Design review of a minibinder against a DinB family protein from Dehalococcoidia bacterium

Target sequence: MDARDLLRAQLAWVHQLLDGTMSDCSQETADFQAEGWTVNPISGIYAHIPMTQDGIVHGLVQGRPTLLEAAGWAERLGIEAAGPRDDSSWAGKRFDLAVVRDYAAAVQSATDAFLADASDEVLERSMETPMGQQRALDVLANVGVTHVASHWGEIAALRGVQGEKGLPF

Starting binder sequence: SDDNEEVIKYLRFFQIVVEAVYKALAIKLKEDGNDEASDYAKKVMKKIKKFFKKQFKKIIKKLK

Structure prediction before any mutation:
């Protein structure tokens, strides 16, 4: 198993964990935010996950429009298609879980297809990131697997804070 | 061996990012006045790190 195959397997796995945790989460639980809290609603954190992956795999790595912009997902999510892609697009906001789930599935499917078909030259291309220069493959690993897994865990913790089953283990 | 080094690199980065996300969550919960939730989030961080470390060890074993 090479690094590409490992990345594809781990991405699929962390998205399954995320989908499992969110599939039995009510919209009410996902939208909860106590007045004055700085902790974001779960539905906002959930939307943030595919938004970040979409921006990295399409925008940064490929120089292409994101699915959010070009495939109608911004409209379905209720945000501006041409707006900034920083925390203002999701922080403090609430999202329809069914729409986010479909968007996350579309982004993950596109990411996996890209990794399956990309040349070694494309994956080894150096990219400027806030963490310095990284290969495209390393950016996708660091953003894809790690970002999904860490925010999945954040969601699981917040579900536990609300008295629901948090971790599946 | 180059594949093993890449796996180890991803594990190190994973630990850094997971710690950052959970520390930020725990800080926000404490600032929001919910110390019990902050302590719970720290416990979840430990479980998540252990869970993923175990899964990465299985993958490394499979690469042999």
């Amino acid at each position: 198993m090479d690094a590409r195959d490992l990345l594809r397997a781990q991405l699929a796995w962390v998205h399954q964990l995320l989908d499992g945790t969110m599939s039995d989460c009510s919209q009410e639980t996902a939208d909860f935010q106590a007045e004055g809290w700085t902790v974001n609603p779960i539905s906002g954190i959930y939307a943030h996950i595919p938004m970040t992956q979409d921006g990295i795999v399409h925008g940064l790595v490929q120089g292409r429009p994101t699915l959010l912009e070009a495939a109608g997902w911004a409209e379905r999510l209720g945000i501006e298609a041409a707006g900034p892609r920083d925390d203002s697009s999701w922080a403090g906001k609430r999202f329809d879980l069914a729409v986010v789930r479909d968007y996350a599935a579309a982004v993950q499917s596109a990411t996996d297809a890209f990794l399956a078909d990309a040349s070694d030259e494309v994956l080894e291309r150096s990219m400027e990131t806030p963490m310095g220069q990284q290969r495209a493959l390393d950016v996708l690993a660091n953003v894809g697997v790690t970002h999904v897994a860490s925010h999945w865990g954040e969601i699981a913790a917040l579900r536990g804070v609300q008295g629901e089953k948090g971790l599946p283990f | 061996s180059d594949d093993n080094e890449e796996v180890i690199k991803y594990l190190r980065f994973f630990q850094i990012v997971v710690e950052a996300v959970y520390k930020a969550l725990a800080i926000k919960l404490k600032e929001d006045g919910n110390d019990e939730a902050s302590d719970y989030a720290k416990k979840v961080m430990k479980k998540i790190k252990k869970f993923f470390k175990k899964q990465f060890k299985k993958i490394i074993k499979k690469l042999k």

All structures and outcomes here are computed predictions, not laboratory measurements.

The first mutant was E6Q/Y10G/F13Y/V21T. Binder E6 had formed a salt bridge with target R135, Y10 had contacted target D138 and A141, and F13 and V21 had touched target N142 and S150, respectively. The combination was predicted to reduce affinity. No reliable binding mode emerged, possibly because several contacts along helix 1 were disturbed at once.

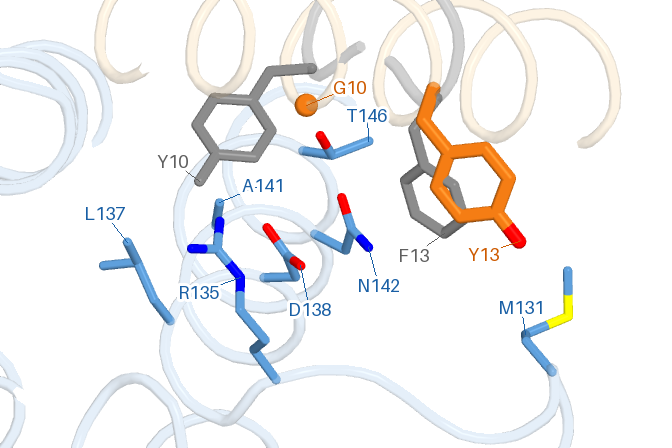
Y10G and F13Y overlaid on the parent pose near target D138, A141 and N142, with old side chains gray, new ones orange and target residues blue. Here and below, any dashes link polar atoms that lie close in one sampled model; the description keeps to bonds found in a majority of the models.

L29F changed a helix 1 leucine that rested on target V39. It did essentially nothing to predicted binding. The ring also reached target W37, L158 and V161, but the pose shifted and contacts with target L6, R135 and N142 disappeared, perhaps cancelling the gain.

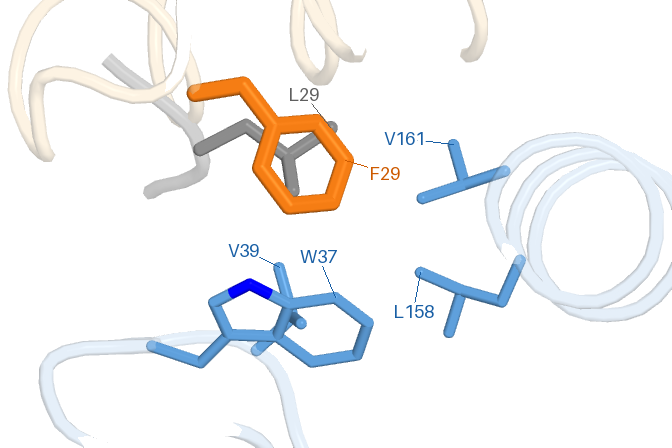
L29F with target W37, V39, L158 and V161.

D3N/F14H/I59S replaced residues touching target D2, T146 and A149, and L6, respectively. Modelled binding was about unchanged. The new residues hydrogen-bonded to target E124, T146 and Q10, in that order, which may have offset the lost packing.

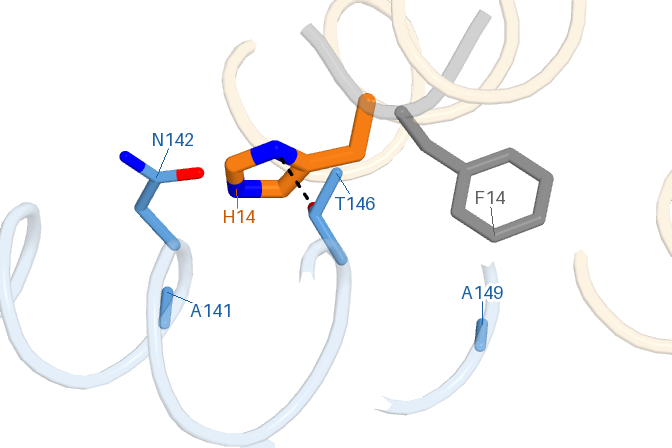
F14H with target T146 and A149.

F14D/L29F/Q55I again changed binder F14 and L29, along with Q55, which lay against target W13 from helix 2. This mutant was expected to lower affinity, and its placement was uncertain. Burying a carboxylate near target A149 was a plausible cost, though Q55I could also have contributed.

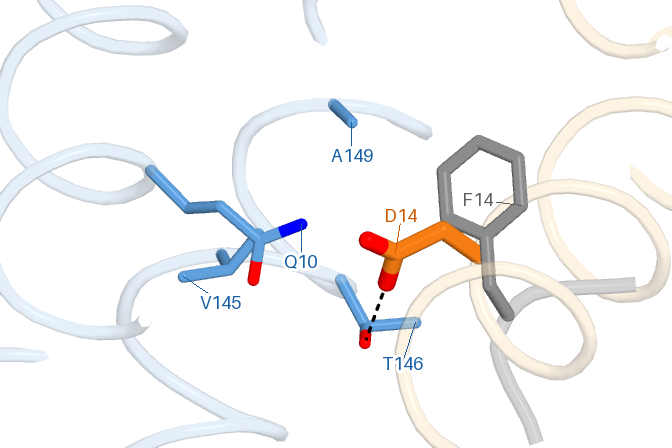
F14D with target V145, T146 and A149.

In D3M/V18Q/D32E/K47R, the most connected original residue was binder D32, hydrogen-bonded to target T38 and the backbone of T38 and V39. D3 touched target D2, V18 grazed S150, and K47 lay on L167. Predicted binding weakened, with no dependable pose. The longer glutamate may have fitted that hydrogen-bond network poorly, but it was not tested alone.

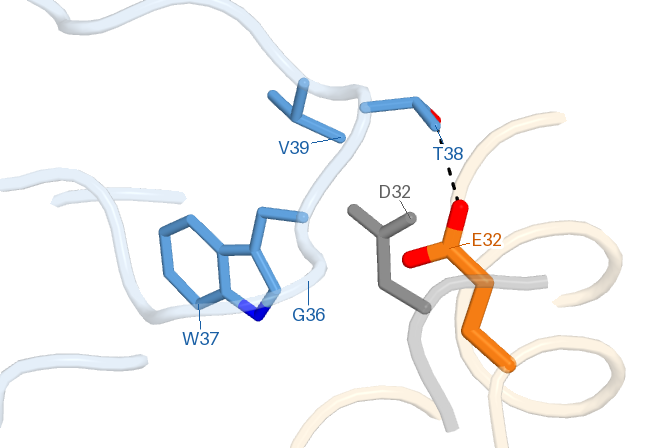
D32E with target W37, T38 and V39.

Y10F/K47Y/F51E/L63F altered binder Y10 and K47, plus F51, which packed against target W13 and F169, and L63, which brushed target M1. The prediction was a worse binder. The complex could not be modelled with confidence; placing a charge between two target aromatics was one likely liability.

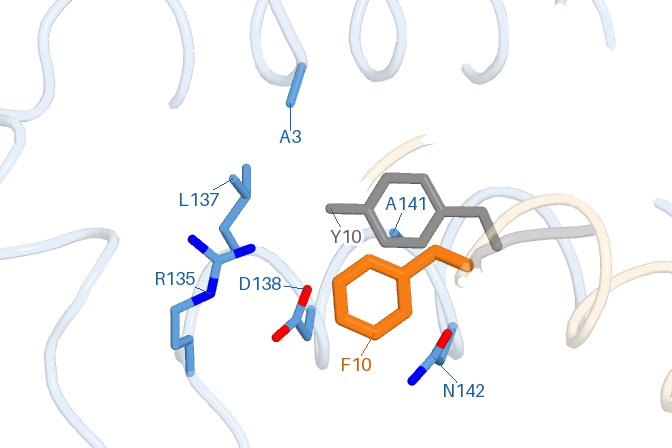
Y10F overlaid on the parent pose near target D138 and A141.

Y10I/Y22F/L25A changed binder Y10 together with Y22, hydrogen-bonded to the backbone of target G153, and L25, nestled among target V39, E154 and L158. It was computed to reduce affinity and gave no trustworthy pose. Losing both the Y22 hydroxyl and the bulk of L25 may have loosened the middle of the interface.

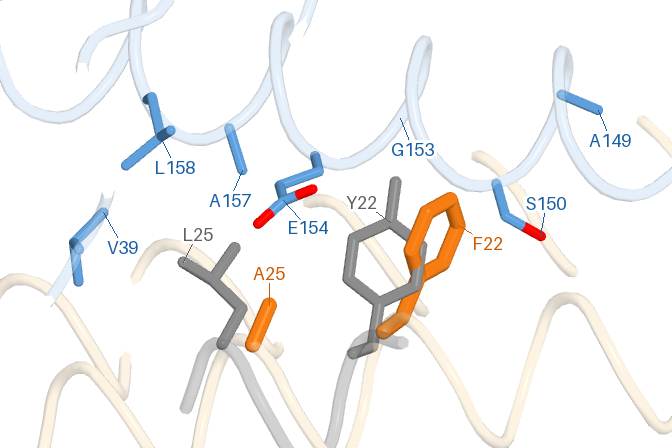
Y22F and L25A with target V39, G153, E154 and L158.

Y10L on its own removed the tyrosine that hydrogen-bonded to target D138 and packed against D138 and A141. Predicted binding hardly moved. Leucine only grazed target L6, Q10 and A141, suggesting that the tyrosine's contacts were dispensable in this parent sequence.

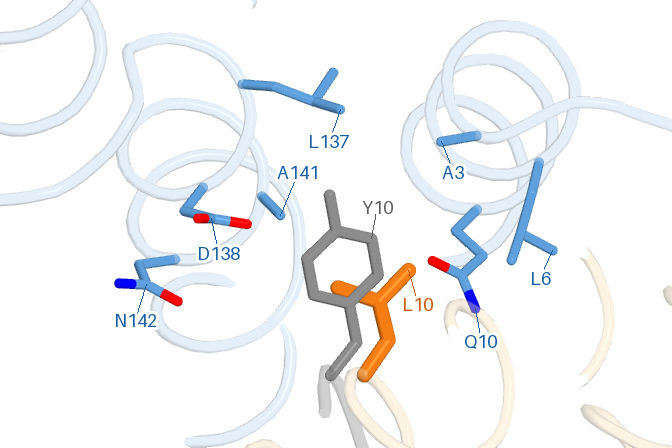
Y10L with target L6, Q10, D138 and A141.

Y40I replaced a helix 2 tyrosine lying on target A157 and G160. The prediction was a much better binder, and it became the parent sequence. Isoleucine packed against target G160 and V161, while binder L29, V44 and F51 gained contacts with target W37, A156 and L17, respectively. The compact, nonpolar side chain probably let the helices settle more snugly against the target.

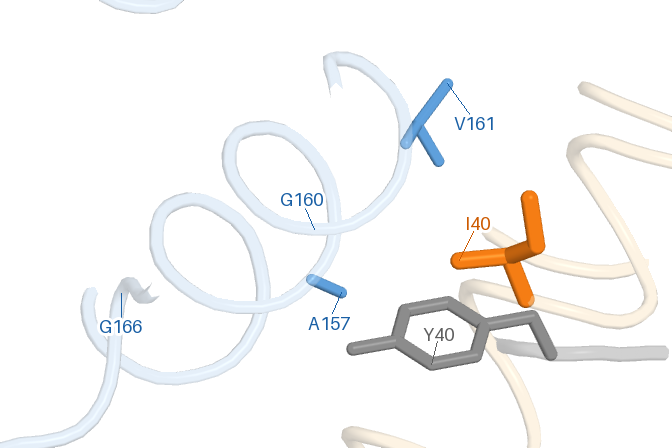
Y40I with target A157, G160 and V161.

K9R changed a binder lysine with no persistent target contact. The substitution was neutral for predicted affinity and was not retained. Arginine sat near the like charge of target R135 and found no favorable partner, although binder V21 gained a contact with target E154.

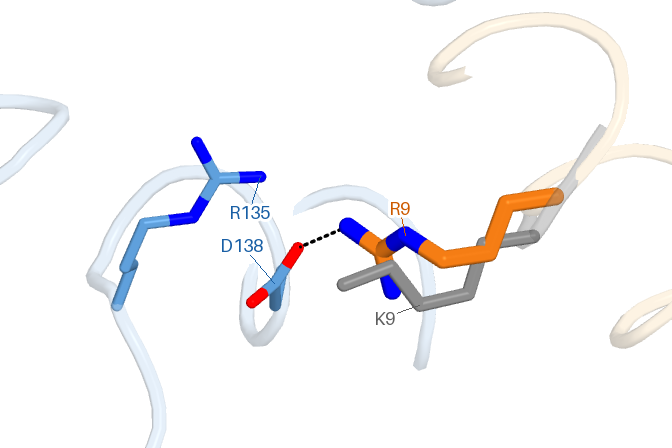
K9R with target R135 and D138.

V21Y/N34M/I40L replaced binder V21, which touched target S150, loop residue N34, which skimmed target W37, and the new I40. Modelled binding fell sharply. Yet Y21 hydrogen-bonded to target H151 and E154, M34 packed on W37, and L40 still touched G160 and V161. Binder L29 lost its contact with target W37, but the contacts did not explain so large a drop.

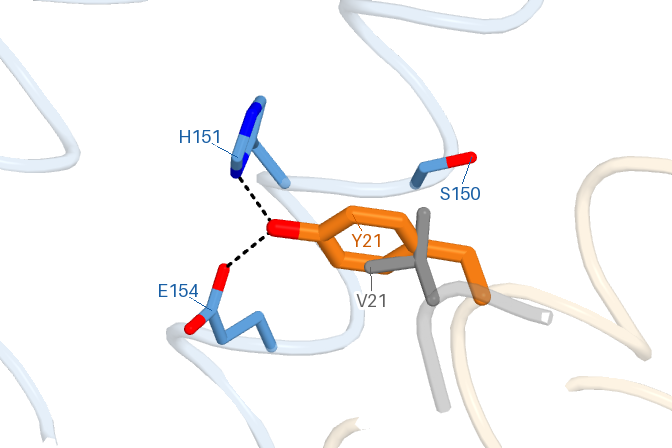
V21Y with target S150, H151 and E154.

K9R/V17T/K28R/F51Y combined the position 9 substitution with changes to residues touching target T146 (V17), V39 (K28), and W13, L17 and F169 (F51). It was predicted to be a better binder, and all four substitutions were carried forward. R28 added a hydrogen bond to target T38 and Y51 one to W13, each preserving the earlier packing. T17 stayed on T146 and R9 remained unengaged. The added hydrogen bonds were a plausible explanation, though neither was isolated.

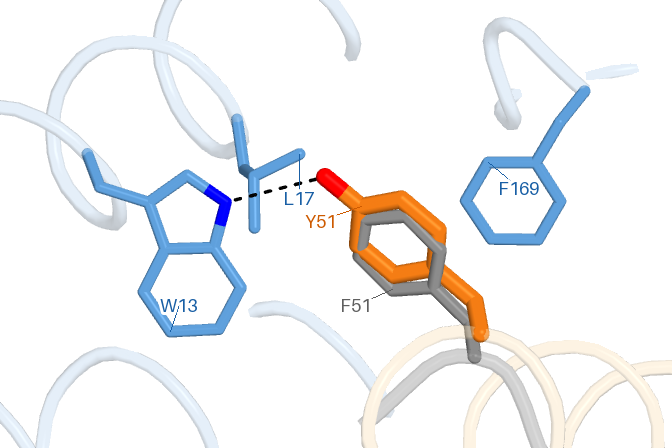
F51Y with target W13, L17 and F169.

D3E/E6F/L11I replaced binder E6, the salt-bridge partner of target R135, and two residues then lacking stable contacts. The mutant enhanced predicted affinity and became the parent sequence. F6 packed against target A3, L137, D138 and A141, and binder R9 formed a salt bridge with D138 despite its proximity to R135. E3 lay near the like charge of target D2, and I11 stayed clear of the target. Covering a largely nonpolar patch may have outweighed the exposed salt bridge that was lost.

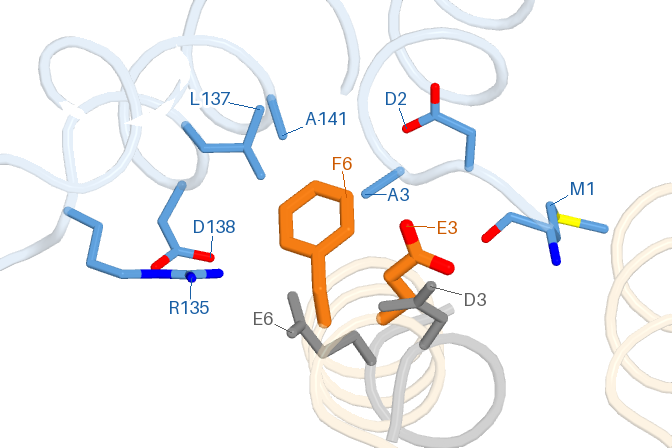
E6F and D3E with target D2, A3, R135, L137, D138 and A141.

E3D/R9K/F14Q/L29F reverted binder positions 3 and 9, beside target D2 and D138. It also replaced F14, now spanning target W13, V145, T146 and A149, and L29, now touching W37, V39 and L158. Computed binding was greatly reduced. K9 kept the salt bridge and F29 added target V161, but Q14 touched only T146 and binder D32 lost part of its hold on the target loop. Either loss could have mattered, although histidine had earlier been tolerated at position 14.

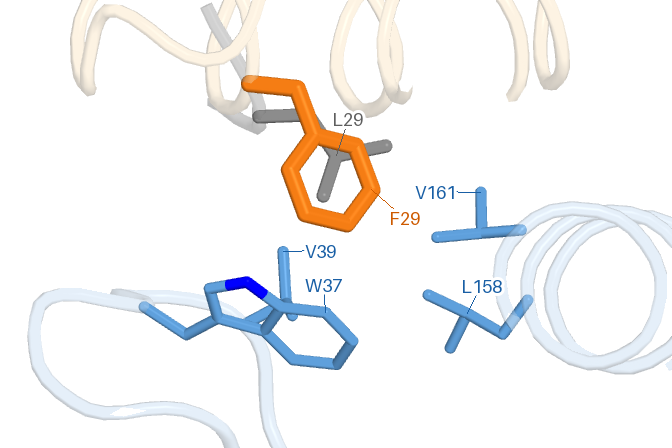
L29F with target W37, V39, L158 and V161.

F6L/Y51E/Q55I removed the binder rings covering the patches around target L137 and W13, and changed Q55, also against W13. The prediction was a far worse binder. L6 reached only target A3, E51 only F169, and I55 stayed on W13, while binder R9 lost its salt bridge. Reduced packing at both aromatic positions was the likely cause.

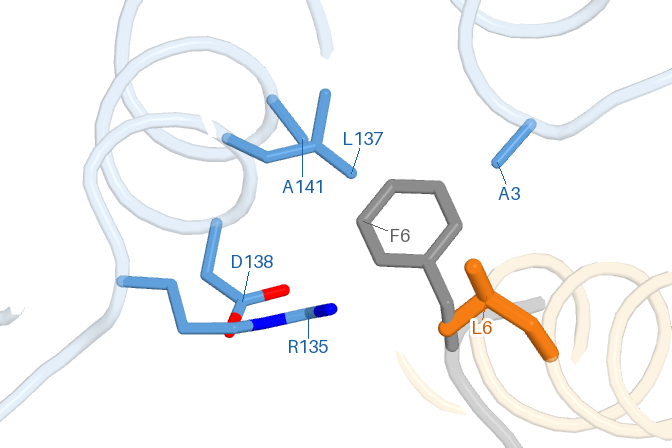
F6L with target A3, L137, D138 and A141.

N34S changed the binder loop residue at the fringe of target W37. It was predicted to be affinity-neutral, so the parent sequence stood. Serine made similarly slight contact, consistent with a peripheral position.

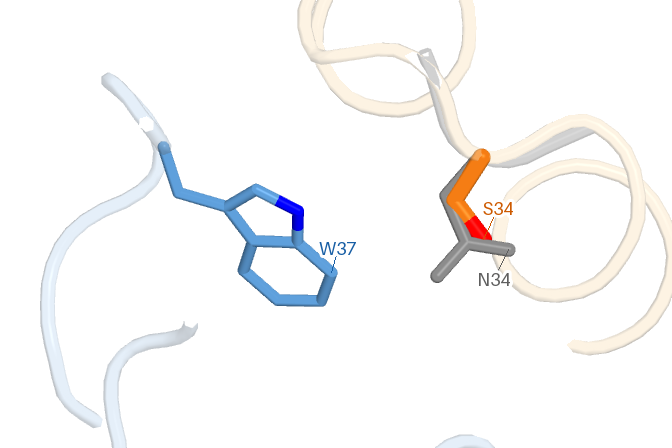
N34S with target W37.

E3A/I8L/Y10I/L25I altered binder E3 beside target D2, the noncontacting I8, Y10, now hydrogen-bonded to target Q10 and touching V145, and L25 against target V39, E154 and L158. Predicted binding dropped steeply. A3 and I25 kept their neighbors and L8 made no steady contact, but I10 touched only target A141, and binder F14, V21 and I59 each lost a contact. Tyrosine may have mattered more in this parent than when Y10L was tolerated, or the two new β-branched residues may have disturbed helix 1.

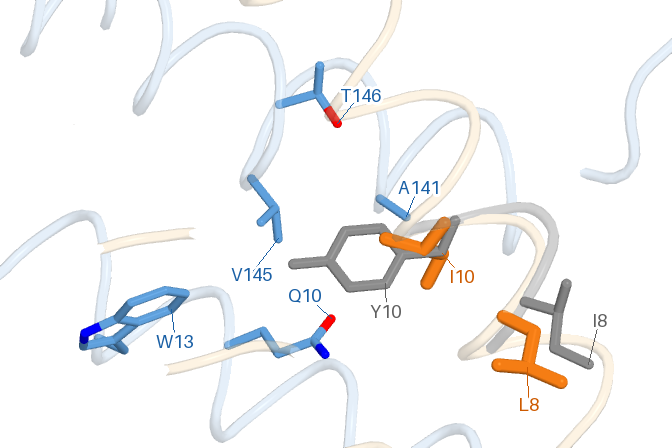
Y10I and I8L with target Q10, W13, A141 and V145.

The best design carried D3E/E6F/K9R/L11I/V17T/K28R/Y40I/F51Y. It had a confidently modelled interface and was predicted to bind far better than the start.

Final binder sequence: SDENEFVIRYIRFFQITVEAVYKALAIRLKEDGNDEASDIAKKVMKKIKKYFKKQFKKIIKKLK

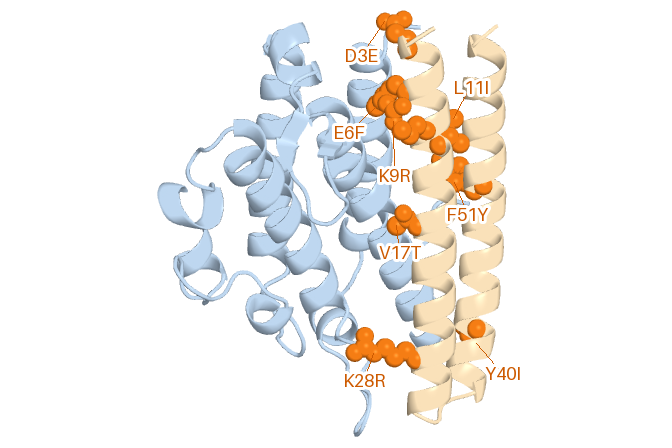
The final complex, with the target pale blue, the binder pale orange and side chains that differ from the start as orange spheres.

For this target, the predictions favored a compact nonpolar residue at binder position 40, against target G160 and V161; isoleucine there was the only gain traced to a single substitution. Evidence from combined substitutions favored phenylalanine at position 6 over target L137 and A141, tyrosine at 51 against W13, L17 and F169, and arginine at 28 beside T38. The best design also retained F14 over target T146 and A149, Y22 by G153, L25 against V39 and L158, D32 bonded to the T38–V39 loop, and a nonpolar helix 2 face of V44, I48 and F52.

The predictions discouraged acidic residues at binder positions 14 and 51, smaller side chains at 6 and 25, and tyrosine at 21, although each appeared only alongside other substitutions. Extra contacts alone, as with L29F, did not ensure better predicted binding.